The target is a bacterial protein with a SnoaL-like domain, a small fold in which a curved sheet is packed against helices. The binder is a nanobody, a single antibody domain that makes contact mainly through three loops, CDR1, CDR2 and CDR3. Every structure and every binding outcome described here comes from a prediction model; nothing was measured at the bench.

Target sequence: MMTHYSDNTLKVAHQGFEFFTQGLATGEWQKFLDMLTEDFTFWFPMGEFHGLNVGKERAKEFFTYVSESFHTGIQISSLDRVTSNETTVVFEFRDEGLFLGKPYKNRVAVSFDVRGDKICSYREYFGSDGKSN

Starting binder sequence: EVQLVESGGGLVQPGGSLRLSCAASGFSLRYYAMSWVRQAPGKGLEWVSYIENFFGIINYADSVKGRFTISRDNSKNTLYLQMNSLRAEDTASYYCARISPDTGEFDVWGQGTLVTVSS

The two are predicted to dock like this:
Amino acid sequence: MMTHYSDNTLKVAHQGFEFFTQGLATGEWQKFLDMLTEDFTFWFPMGEFHGLNVGKERAKEFFTYVSESFHTGIQISSLDRVTSNETTVVFEFRDEGLFLGKPYKNRVAVSFDVRGDKICSYREYFGSDGKSN
Amino acid sequence: EVQLVESGGGLVQPGGSLRLSCAASGFSLRYYAMSWVRQAPGKGLEWVSYIENFFGIINYADSVKGRFTISRDNSKNTLYLQMNSLRAEDTASYYCARISPDTGEFDVWGQGTLVTVSS
């Protein structure tokens, strides 16, 4: 049986990803935040925001913290893969910037769950670069 | 006014333990990378431990690994250093320092607390 995925899910997720990319690069998060539902949740794998986080206010706090931590911004250097089903789109990308004055590079996967014309859930996964020197 | 105030230092015998505190005011500790740095009498500064909360990375100088534990309590806006199995070589003034997110350099320092490890 052939399954048809919603064109709306991909459209909303790509628009969200565009604003997310702009937020990472510039620290201007309002366009991305406007795409989130009021009951938005996000999952982050490490640090102060480890685990499940609830609400747009918490999300604003998190994305502001990202931009404060990466003062010169984060550039997405490659969008490697986009994978989707009826409600979820996963973006696999590489990013780079400066963290505490030192080069940062990583491979990241971010999942957006879409409801209506908004994003209701965000999950982020990333690896360690493993540098010891 | 941004400020760091250390406490918990004192005289302790070799093999003993102390817990240092660093109370932060004027900023939220949870969003900053922090370090403990020490200075033995008549010596230069020696980095001791580092904690940053964005990725959750904690590191220690080799001289203290396995004996010292850095932690924080965000509800009290306080950084801690638990020091176990203390040695005479740990005698120093201990400082907490805030790390600039822009440069990675220390931009705020406390005044220090003296730890003396002696029989």

Residues are numbered sequentially along each chain as shown, not by an antibody scheme.

The site on the target is a greasy, aromatic patch with an acidic rim. Phe44, Met46, Phe70, Phe99, Tyr104 and Phe126 supply most of the greasy surface, with Tyr65 and Val66 on a neighboring helix. Glu48, Glu61 and Glu68 bring negative charge, and a loop at Leu100 and Gly101 offers backbone for hydrogen bonding. In the starting binder, Phe54 and Phe55 of CDR2 sit on the aromatic patch, Arg30 of CDR1 forms a salt bridge with Glu48, and Asp102 of CDR3 hydrogen-bonds to His71.

Each mutant below is built on the reference, meaning the best design so far. The starting binder is the first reference.

**Mutant 1: positions 56 and 101**

The edits are arginine in place of Gly56 in CDR2 and glycine in place of Pro101 in CDR3. Gly56 only grazes the target's Gly47, while Pro101 lies loosely against Glu68, Ser69, Leu100 and Gly101. With both edits, the predicted affinity of the binder for the target falls sharply, and the reference stands. The model no longer settles on a reliable pose, so there are no new contacts to interpret, and the two edits cannot be separated.

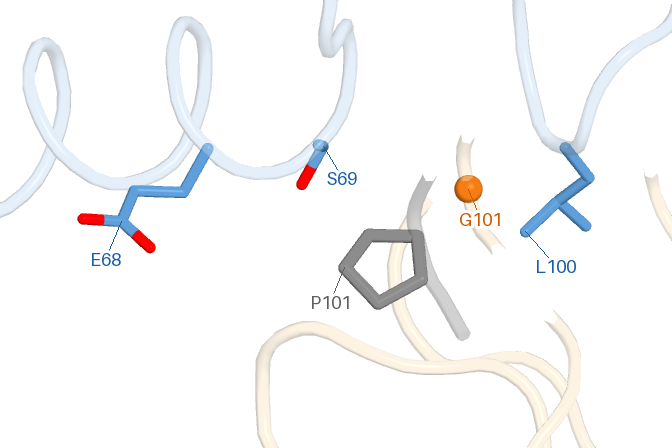
Glycine in place of the binder's Pro101, with the old residue gray, the new one orange and the target's Glu68, Ser69 and Leu100 blue. Only one of the repeated predictions is pictured each time, with dashes for its possible hydrogen bonds; only those that persist from model to model count as bonds in the text.

**Mutant 2: position 54**

The edit is glycine in place of Phe54, in CDR2. Phe54 packs against the target's Phe44, Tyr65, Val66, Phe70 and Phe99, and its backbone hydrogen-bonds to Tyr65. By prediction, this edit renders the binder far less sticky toward the target, so the reference is kept. The placement becomes uncertain. Glycine has no side chain to fill a greasy site, which probably accounts for the loss.

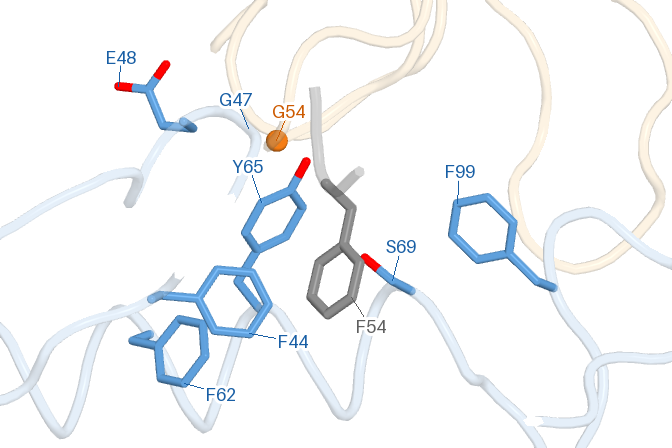
Glycine in place of the binder's Phe54, near the target's Phe44, Gly47, Glu48, Phe62, Tyr65, Ser69 and Phe99.

**Mutant 3: position 106**

The edit is proline in place of Phe106, in CDR3. Phe106 has no lasting contact with the target. The binder bearing proline is predicted to perform like the reference, which remains unchanged. Proline makes no lasting contact either, which fits a position that seems to lie outside the interface.

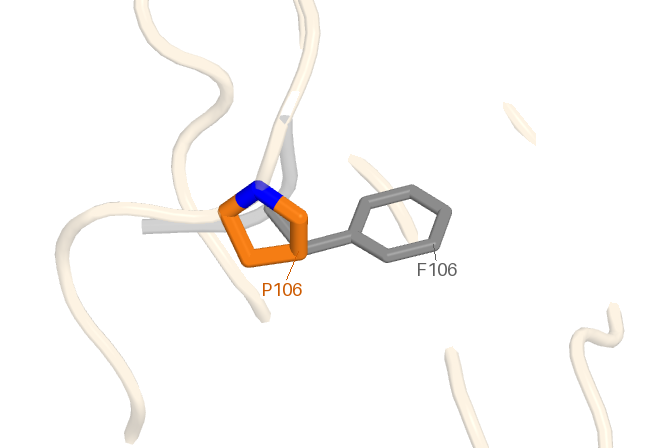
Proline in place of the binder's Phe106, with no target residue close enough to be drawn.

**Mutant 4: positions 55 and 100**

The edits are valine in place of Phe55 in CDR2 and asparagine in place of Ser100 in CDR3. Phe55 packs against the target's Phe70, Phe99, Tyr104 and Phe126; Ser100 just reaches Leu100. Where both edits are made, the binder's predicted affinity slips a long way, and the reference holds. No dependable pose emerges. Valine is smaller than phenylalanine and not aromatic, a plausible handicap on this patch, though the asparagine may contribute.

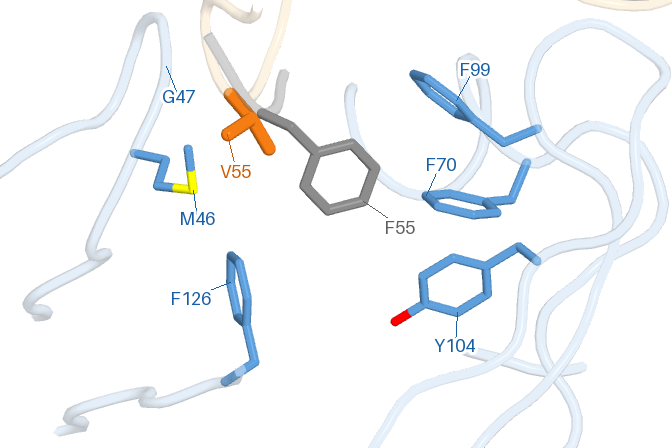
Valine in place of the binder's Phe55, near the target's Met46, Gly47, Phe70, Phe99, Tyr104 and Phe126.

**Mutant 5: positions 31 and 55**

The edits are phenylalanine in place of Tyr31 in CDR1 and tryptophan in place of Phe55 in CDR2. Tyr31 packs against the target's Phe49, Glu61 and Tyr65 and hydrogen-bonds to Glu61; Phe55 covers the aromatic patch as before. Following these edits, predicted binding is essentially unaltered, and the reference is not replaced. Phe31 keeps only Tyr65, while Trp55 holds all of Phe55's contacts and adds Met46. Tryptophan is large and aromatic, so it likely suits this patch, perhaps offsetting what position 31 gives up.

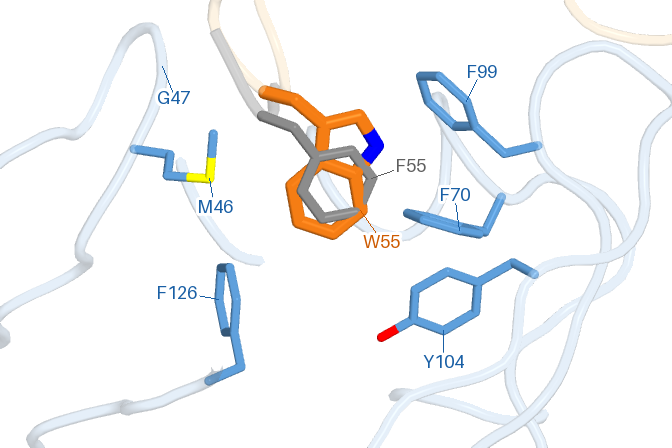
Tryptophan in place of the binder's Phe55, near the target's Met46, Gly47, Phe70, Phe99, Tyr104 and Phe126.

**Mutant 6: positions 31 and 103**

The edits are leucine in place of Tyr31 in CDR1 and glycine in place of Thr103 in CDR3. Tyr31 has the contacts just described, and Thr103 lies lightly against Leu100 and Gly101. With both edits, the predicted affinity stays about where it was, and the reference carries on. Leu31 packs against Tyr65 and Glu68, and Gly103 pairs backbone to backbone with Leu100. Elsewhere, Arg30 gives up its packing on Glu48 and moves onto Tyr65. Gains and losses may simply balance.

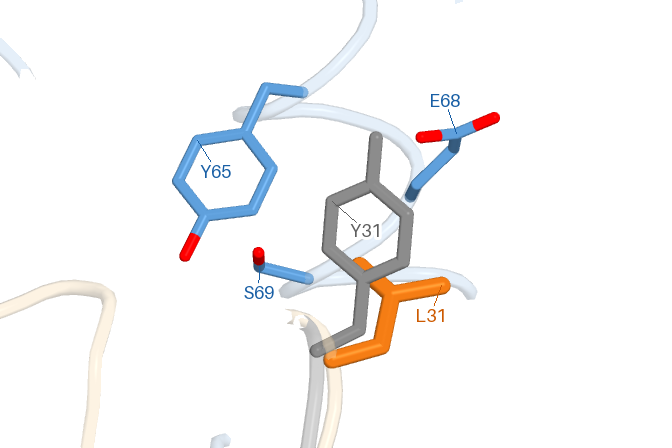
Leucine in place of the binder's Tyr31, near the target's Tyr65, Glu68 and Ser69.

**Mutant 7: position 104, serine**

The edit is serine in place of Gly104, in CDR3. Gly104 sits lightly against the target's Leu100 and Gly101. This edit is predicted to render the binder less sticky toward the target, and the reference stays. Yet the serine side chain hydrogen-bonds to the backbone of Leu100 and Gly101 and packs against Gly101 and Lys102, while Tyr50 loses its packing on Leu100. The added contacts do not explain the decline; crowding in a tight spot is one possibility.

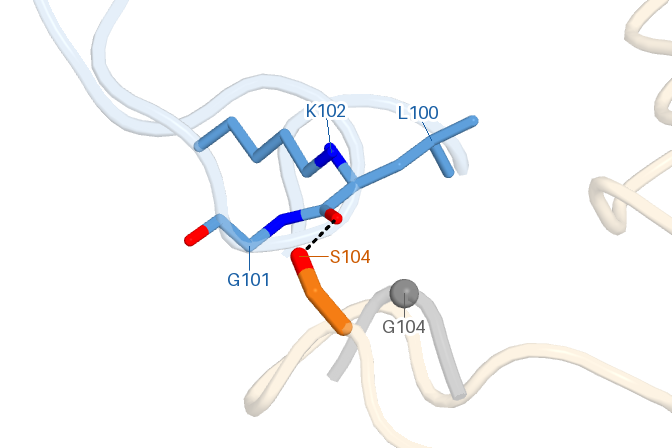
Serine in place of the binder's Gly104, near the target's Leu100, Gly101 and Lys102.

**Mutant 8: position 50**

The edit is tryptophan in place of Tyr50, in CDR2. Tyr50 packs against the target's Leu100. The binder bearing tryptophan is predicted to outperform the reference and becomes the new one. Trp50 packs against the same leucine, so the listed contacts do not account for the gain; a larger greasy surface may help.

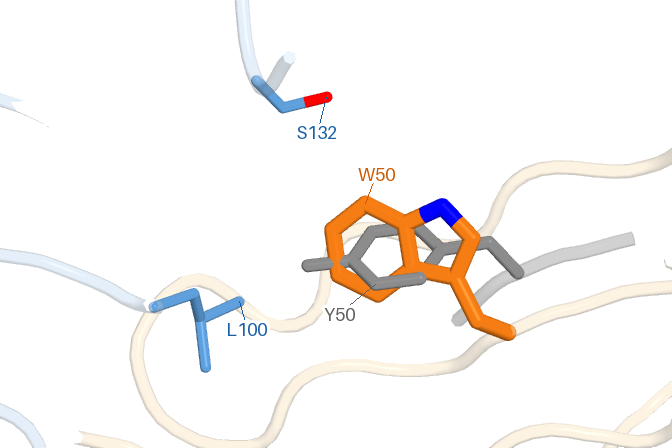
Tryptophan in place of the binder's Tyr50, near the target's Leu100 and Ser132.

**Mutant 9: position 104, isoleucine**

The edit is isoleucine in place of Gly104, in CDR3, again where the glycine lies close to Leu100 and Gly101. Where it is made, the binder's predicted affinity slips badly, and the Trp50 design remains the reference. The model finds no trustworthy pose. Isoleucine is much bulkier than glycine, and, as with serine, the likely trouble is a lack of room.

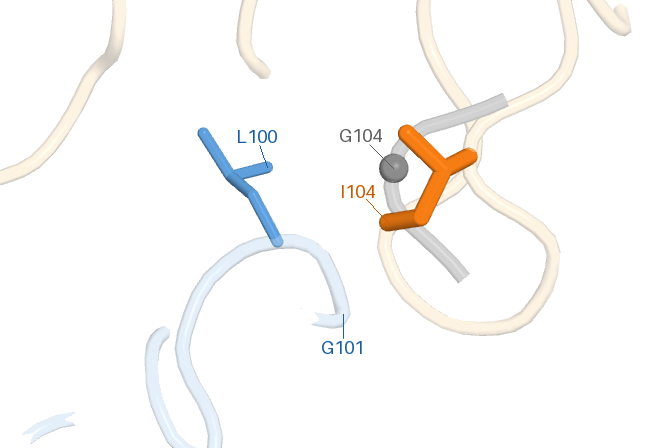
Isoleucine in place of the binder's Gly104, near the target's Leu100 and Gly101.

**Mutant 10: positions 31 and 101**

The edits are arginine in place of Tyr31 in CDR1 and tryptophan in place of Pro101 in CDR3. In this reference, Tyr31 packs against the target's Tyr65 and Glu68, while Pro101 packs against His71 and pairs through its backbone with Leu100. Following both edits, predicted binding is enhanced, and this mutant becomes the reference. Arg31 forms a salt bridge with Glu68 and still packs against Tyr65. Trp101 spreads over Glu68, Ser69, Phe99 and Leu100. Opposite charge and a broad aromatic surface are both plausible contributors, but their shares are unknown.

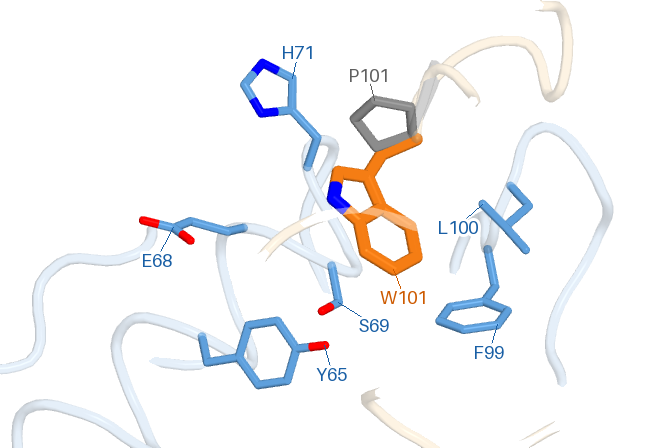
Tryptophan in place of the binder's Pro101, near the target's Tyr65, Glu68, Ser69, His71, Phe99 and Leu100.

**Mutant 11: positions 31, 32 and 101**

The edits are leucine in place of Arg31 and arginine in place of Tyr32, both in CDR1, and tyrosine in place of Trp101 in CDR3. Arg31 and Trp101 have the contacts just described; Tyr32 has no lasting one. With all three, the predicted affinity rises, and the reference moves to this mutant. Leu31 packs against Glu48 and Tyr65, Arg32 touches nothing steadily, and Tyr101 keeps Glu68, Ser69 and Leu100 but not Phe99. The salt bridge to Glu68 is gone, so the contacts do not explain the gain.

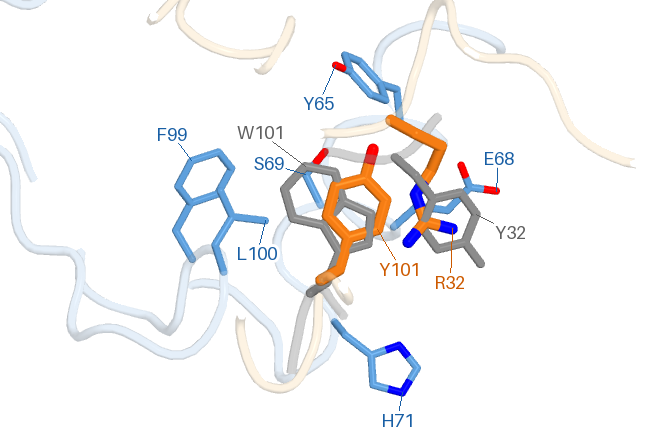
Tyrosine in place of the binder's Trp101 and arginine in place of Tyr32, near the target's Tyr65, Glu68, Ser69, His71, Phe99 and Leu100.

**Mutant 12: positions 54, 99 and 101**

The edits are asparagine in place of Phe54 in CDR2, and leucine in place of Ile99 and alanine in place of Tyr101 in CDR3. Phe54 fills the greasy site, Ile99 grazes Leu100, and Tyr101 packs against Glu68, Ser69 and Leu100. Together these edits are predicted to render the binder far less sticky toward the target, and the reference is retained. The pose is lost. Polar asparagine is a poor match for a greasy site, but the loss cannot be pinned on one edit.

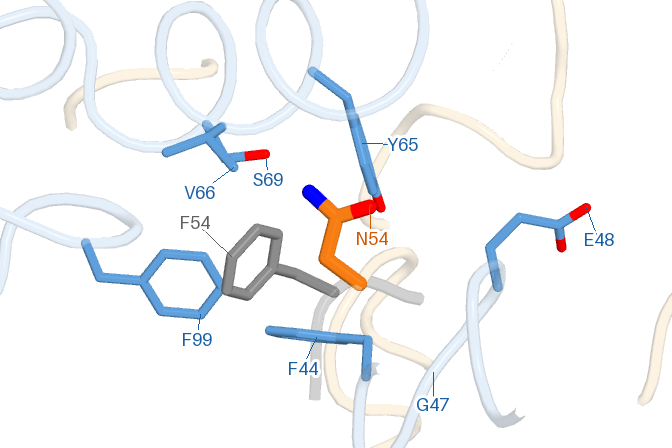
Asparagine in place of the binder's Phe54, near the target's Phe44, Gly47, Glu48, Tyr65, Val66, Ser69 and Phe99.

**Mutant 13: positions 50 and 102**

The edits are tyrosine in place of Trp50 in CDR2, restoring the starting residue, and serine in place of Asp102 in CDR3. Trp50 packs against Leu100, and Asp102 against His71. The binder bearing both is predicted to outperform the reference and takes its place. Tyr50 now only grazes Phe99 and Leu100, Ser102 still packs against His71, and Gly104 gains a backbone pairing with Leu100. That pairing may help, but the contacts leave the gain largely unexplained.

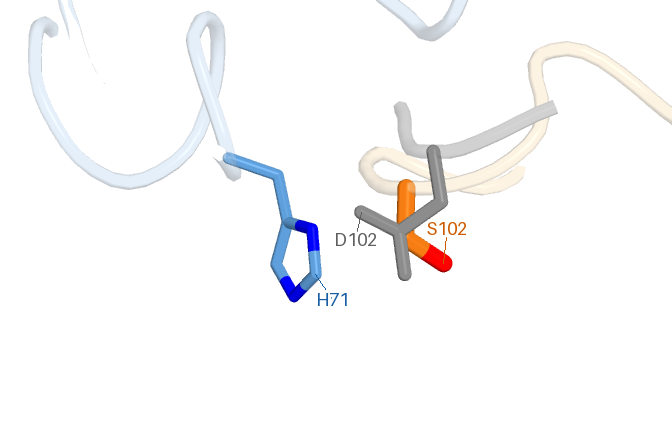
Serine in place of the binder's Asp102, near the target's His71.

**Mutant 14: positions 55 and 101**

The edits are isoleucine in place of Phe55 in CDR2 and leucine in place of Tyr101 in CDR3. Phe55 packs against Phe70, Phe99, Tyr104 and Phe126; Tyr101 against Glu68, Ser69 and Leu100. Where both are made, the predicted affinity slips far, and the reference is unchanged. Ile55 keeps Phe126 and turns to Phe44 and Met46, while Leu101 keeps only Leu100. Losing two aromatic side chains probably hurts, in unknown proportion.

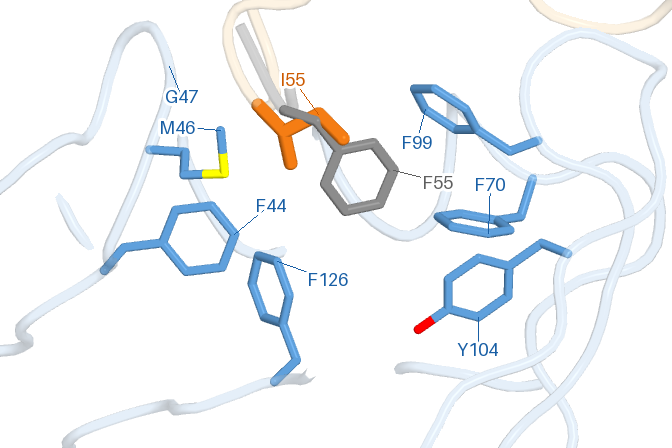
Isoleucine in place of the binder's Phe55, near the target's Phe44, Met46, Gly47, Phe70, Phe99, Tyr104 and Phe126.

**Mutant 15: positions 54 and 102**

The edits are leucine in place of Phe54 in CDR2 and glycine in place of Ser102 in CDR3. Phe54 has its usual greasy contacts, and Ser102 packs against His71. Following both edits, predicted binding is reduced, and the reference stays. Leu54 touches every residue Phe54 did and keeps the backbone hydrogen bond to Tyr65. Gly102 loses His71, Tyr101 loses Ser69 and Leu100, and Gly104 loses its pairing with Leu100. The visible losses are thus mostly in CDR3, though the leucine is not cleared.

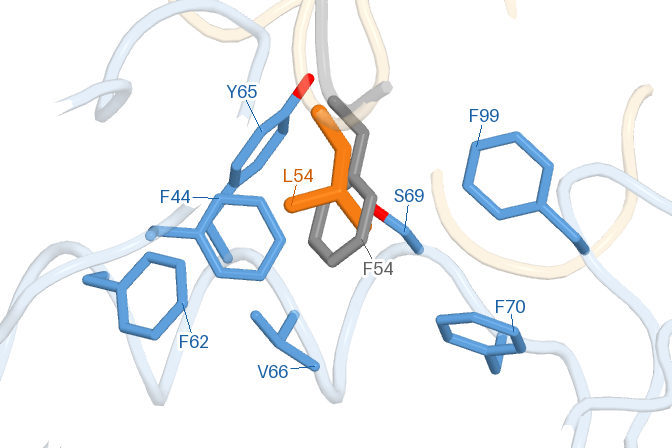
Leucine in place of the binder's Phe54, near the target's Phe44, Phe62, Tyr65, Val66, Ser69, Phe70 and Phe99.

**Mutant 16: positions 55 and 59**

The edits are leucine in place of Phe55 and glutamate in place of Asn59, both in CDR2. Phe55 covers the aromatic patch, and Asn59 brushes Ser132 and Asn133. With both edits, the predicted affinity falls steeply, and the reference is kept. Leu55 holds only Phe126, and Glu59 has no steady contact. The shrunken aromatic contact at position 55 is the likelier cause, though the edits were not tested apart.

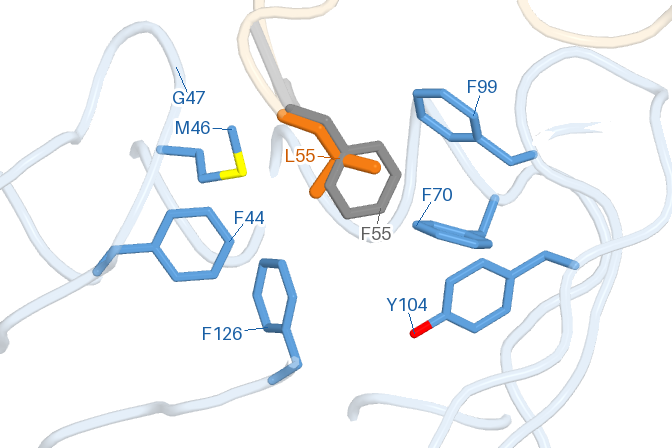
Leucine in place of the binder's Phe55, near the target's Phe44, Met46, Gly47, Phe70, Phe99, Tyr104 and Phe126.

**The best design**

The best design is mutant 13. It differs from the starting binder by leucine in place of Tyr31, arginine in place of Tyr32, tyrosine in place of Pro101 and serine in place of Asp102, and it is predicted to bind far better.

Best binder sequence: EVQLVESGGGLVQPGGSLRLSCAASGFSLRLRAMSWVRQAPGKGLEWVSYIENFFGIINYADSVKGRFTISRDNSKNTLYLQMNSLRAEDTASYYCARISYSTGEFDVWGQGTLVTVSS

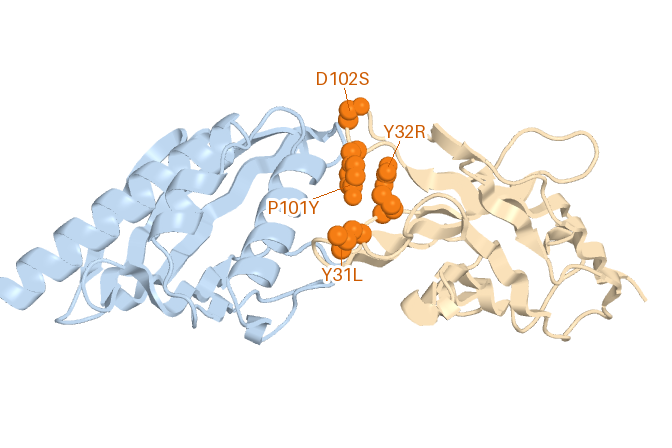
The whole complex, with the target pale blue, the binder pale orange and the side chains that differ from the start shown as orange spheres.

**What this target wants from a binder**

The predictions favor a large aromatic side chain at position 55, over Phe70, Phe99, Tyr104 and Phe126. Phenylalanine serves, and tryptophan held level alongside another edit; valine, isoleucine and leucine each came with a large predicted loss, though always with a second edit. Position 54 favors phenylalanine against Phe44, Tyr65, Val66, Phe70 and Phe99. Glycine alone is heavily penalized there, and asparagine and leucine appeared only in weaker combinations.

At position 101, the predictions favor a broad aromatic residue, tryptophan or tyrosine, reaching Glu68, Ser69 and Leu100. Glycine, alanine and leucine all fell in weaker mutants, never alone. Position 104 is best left as glycine, since both serine and isoleucine lowered the prediction by themselves.

Position 31 is more forgiving: it lies by Tyr65 and tolerates greasy side chains or arginine. At position 102, serine beside His71 appears in the best design, but its own effect is not isolated. Position 50 accepts tyrosine or tryptophan, with no settled preference. Arg30 was never varied, yet its salt bridges to Glu48 and Glu61 in the best design suggest keeping a positive charge near the acidic rim.

Above all, avoid shrinking the aromatic pair at 54 and 55 or adding bulk at 104.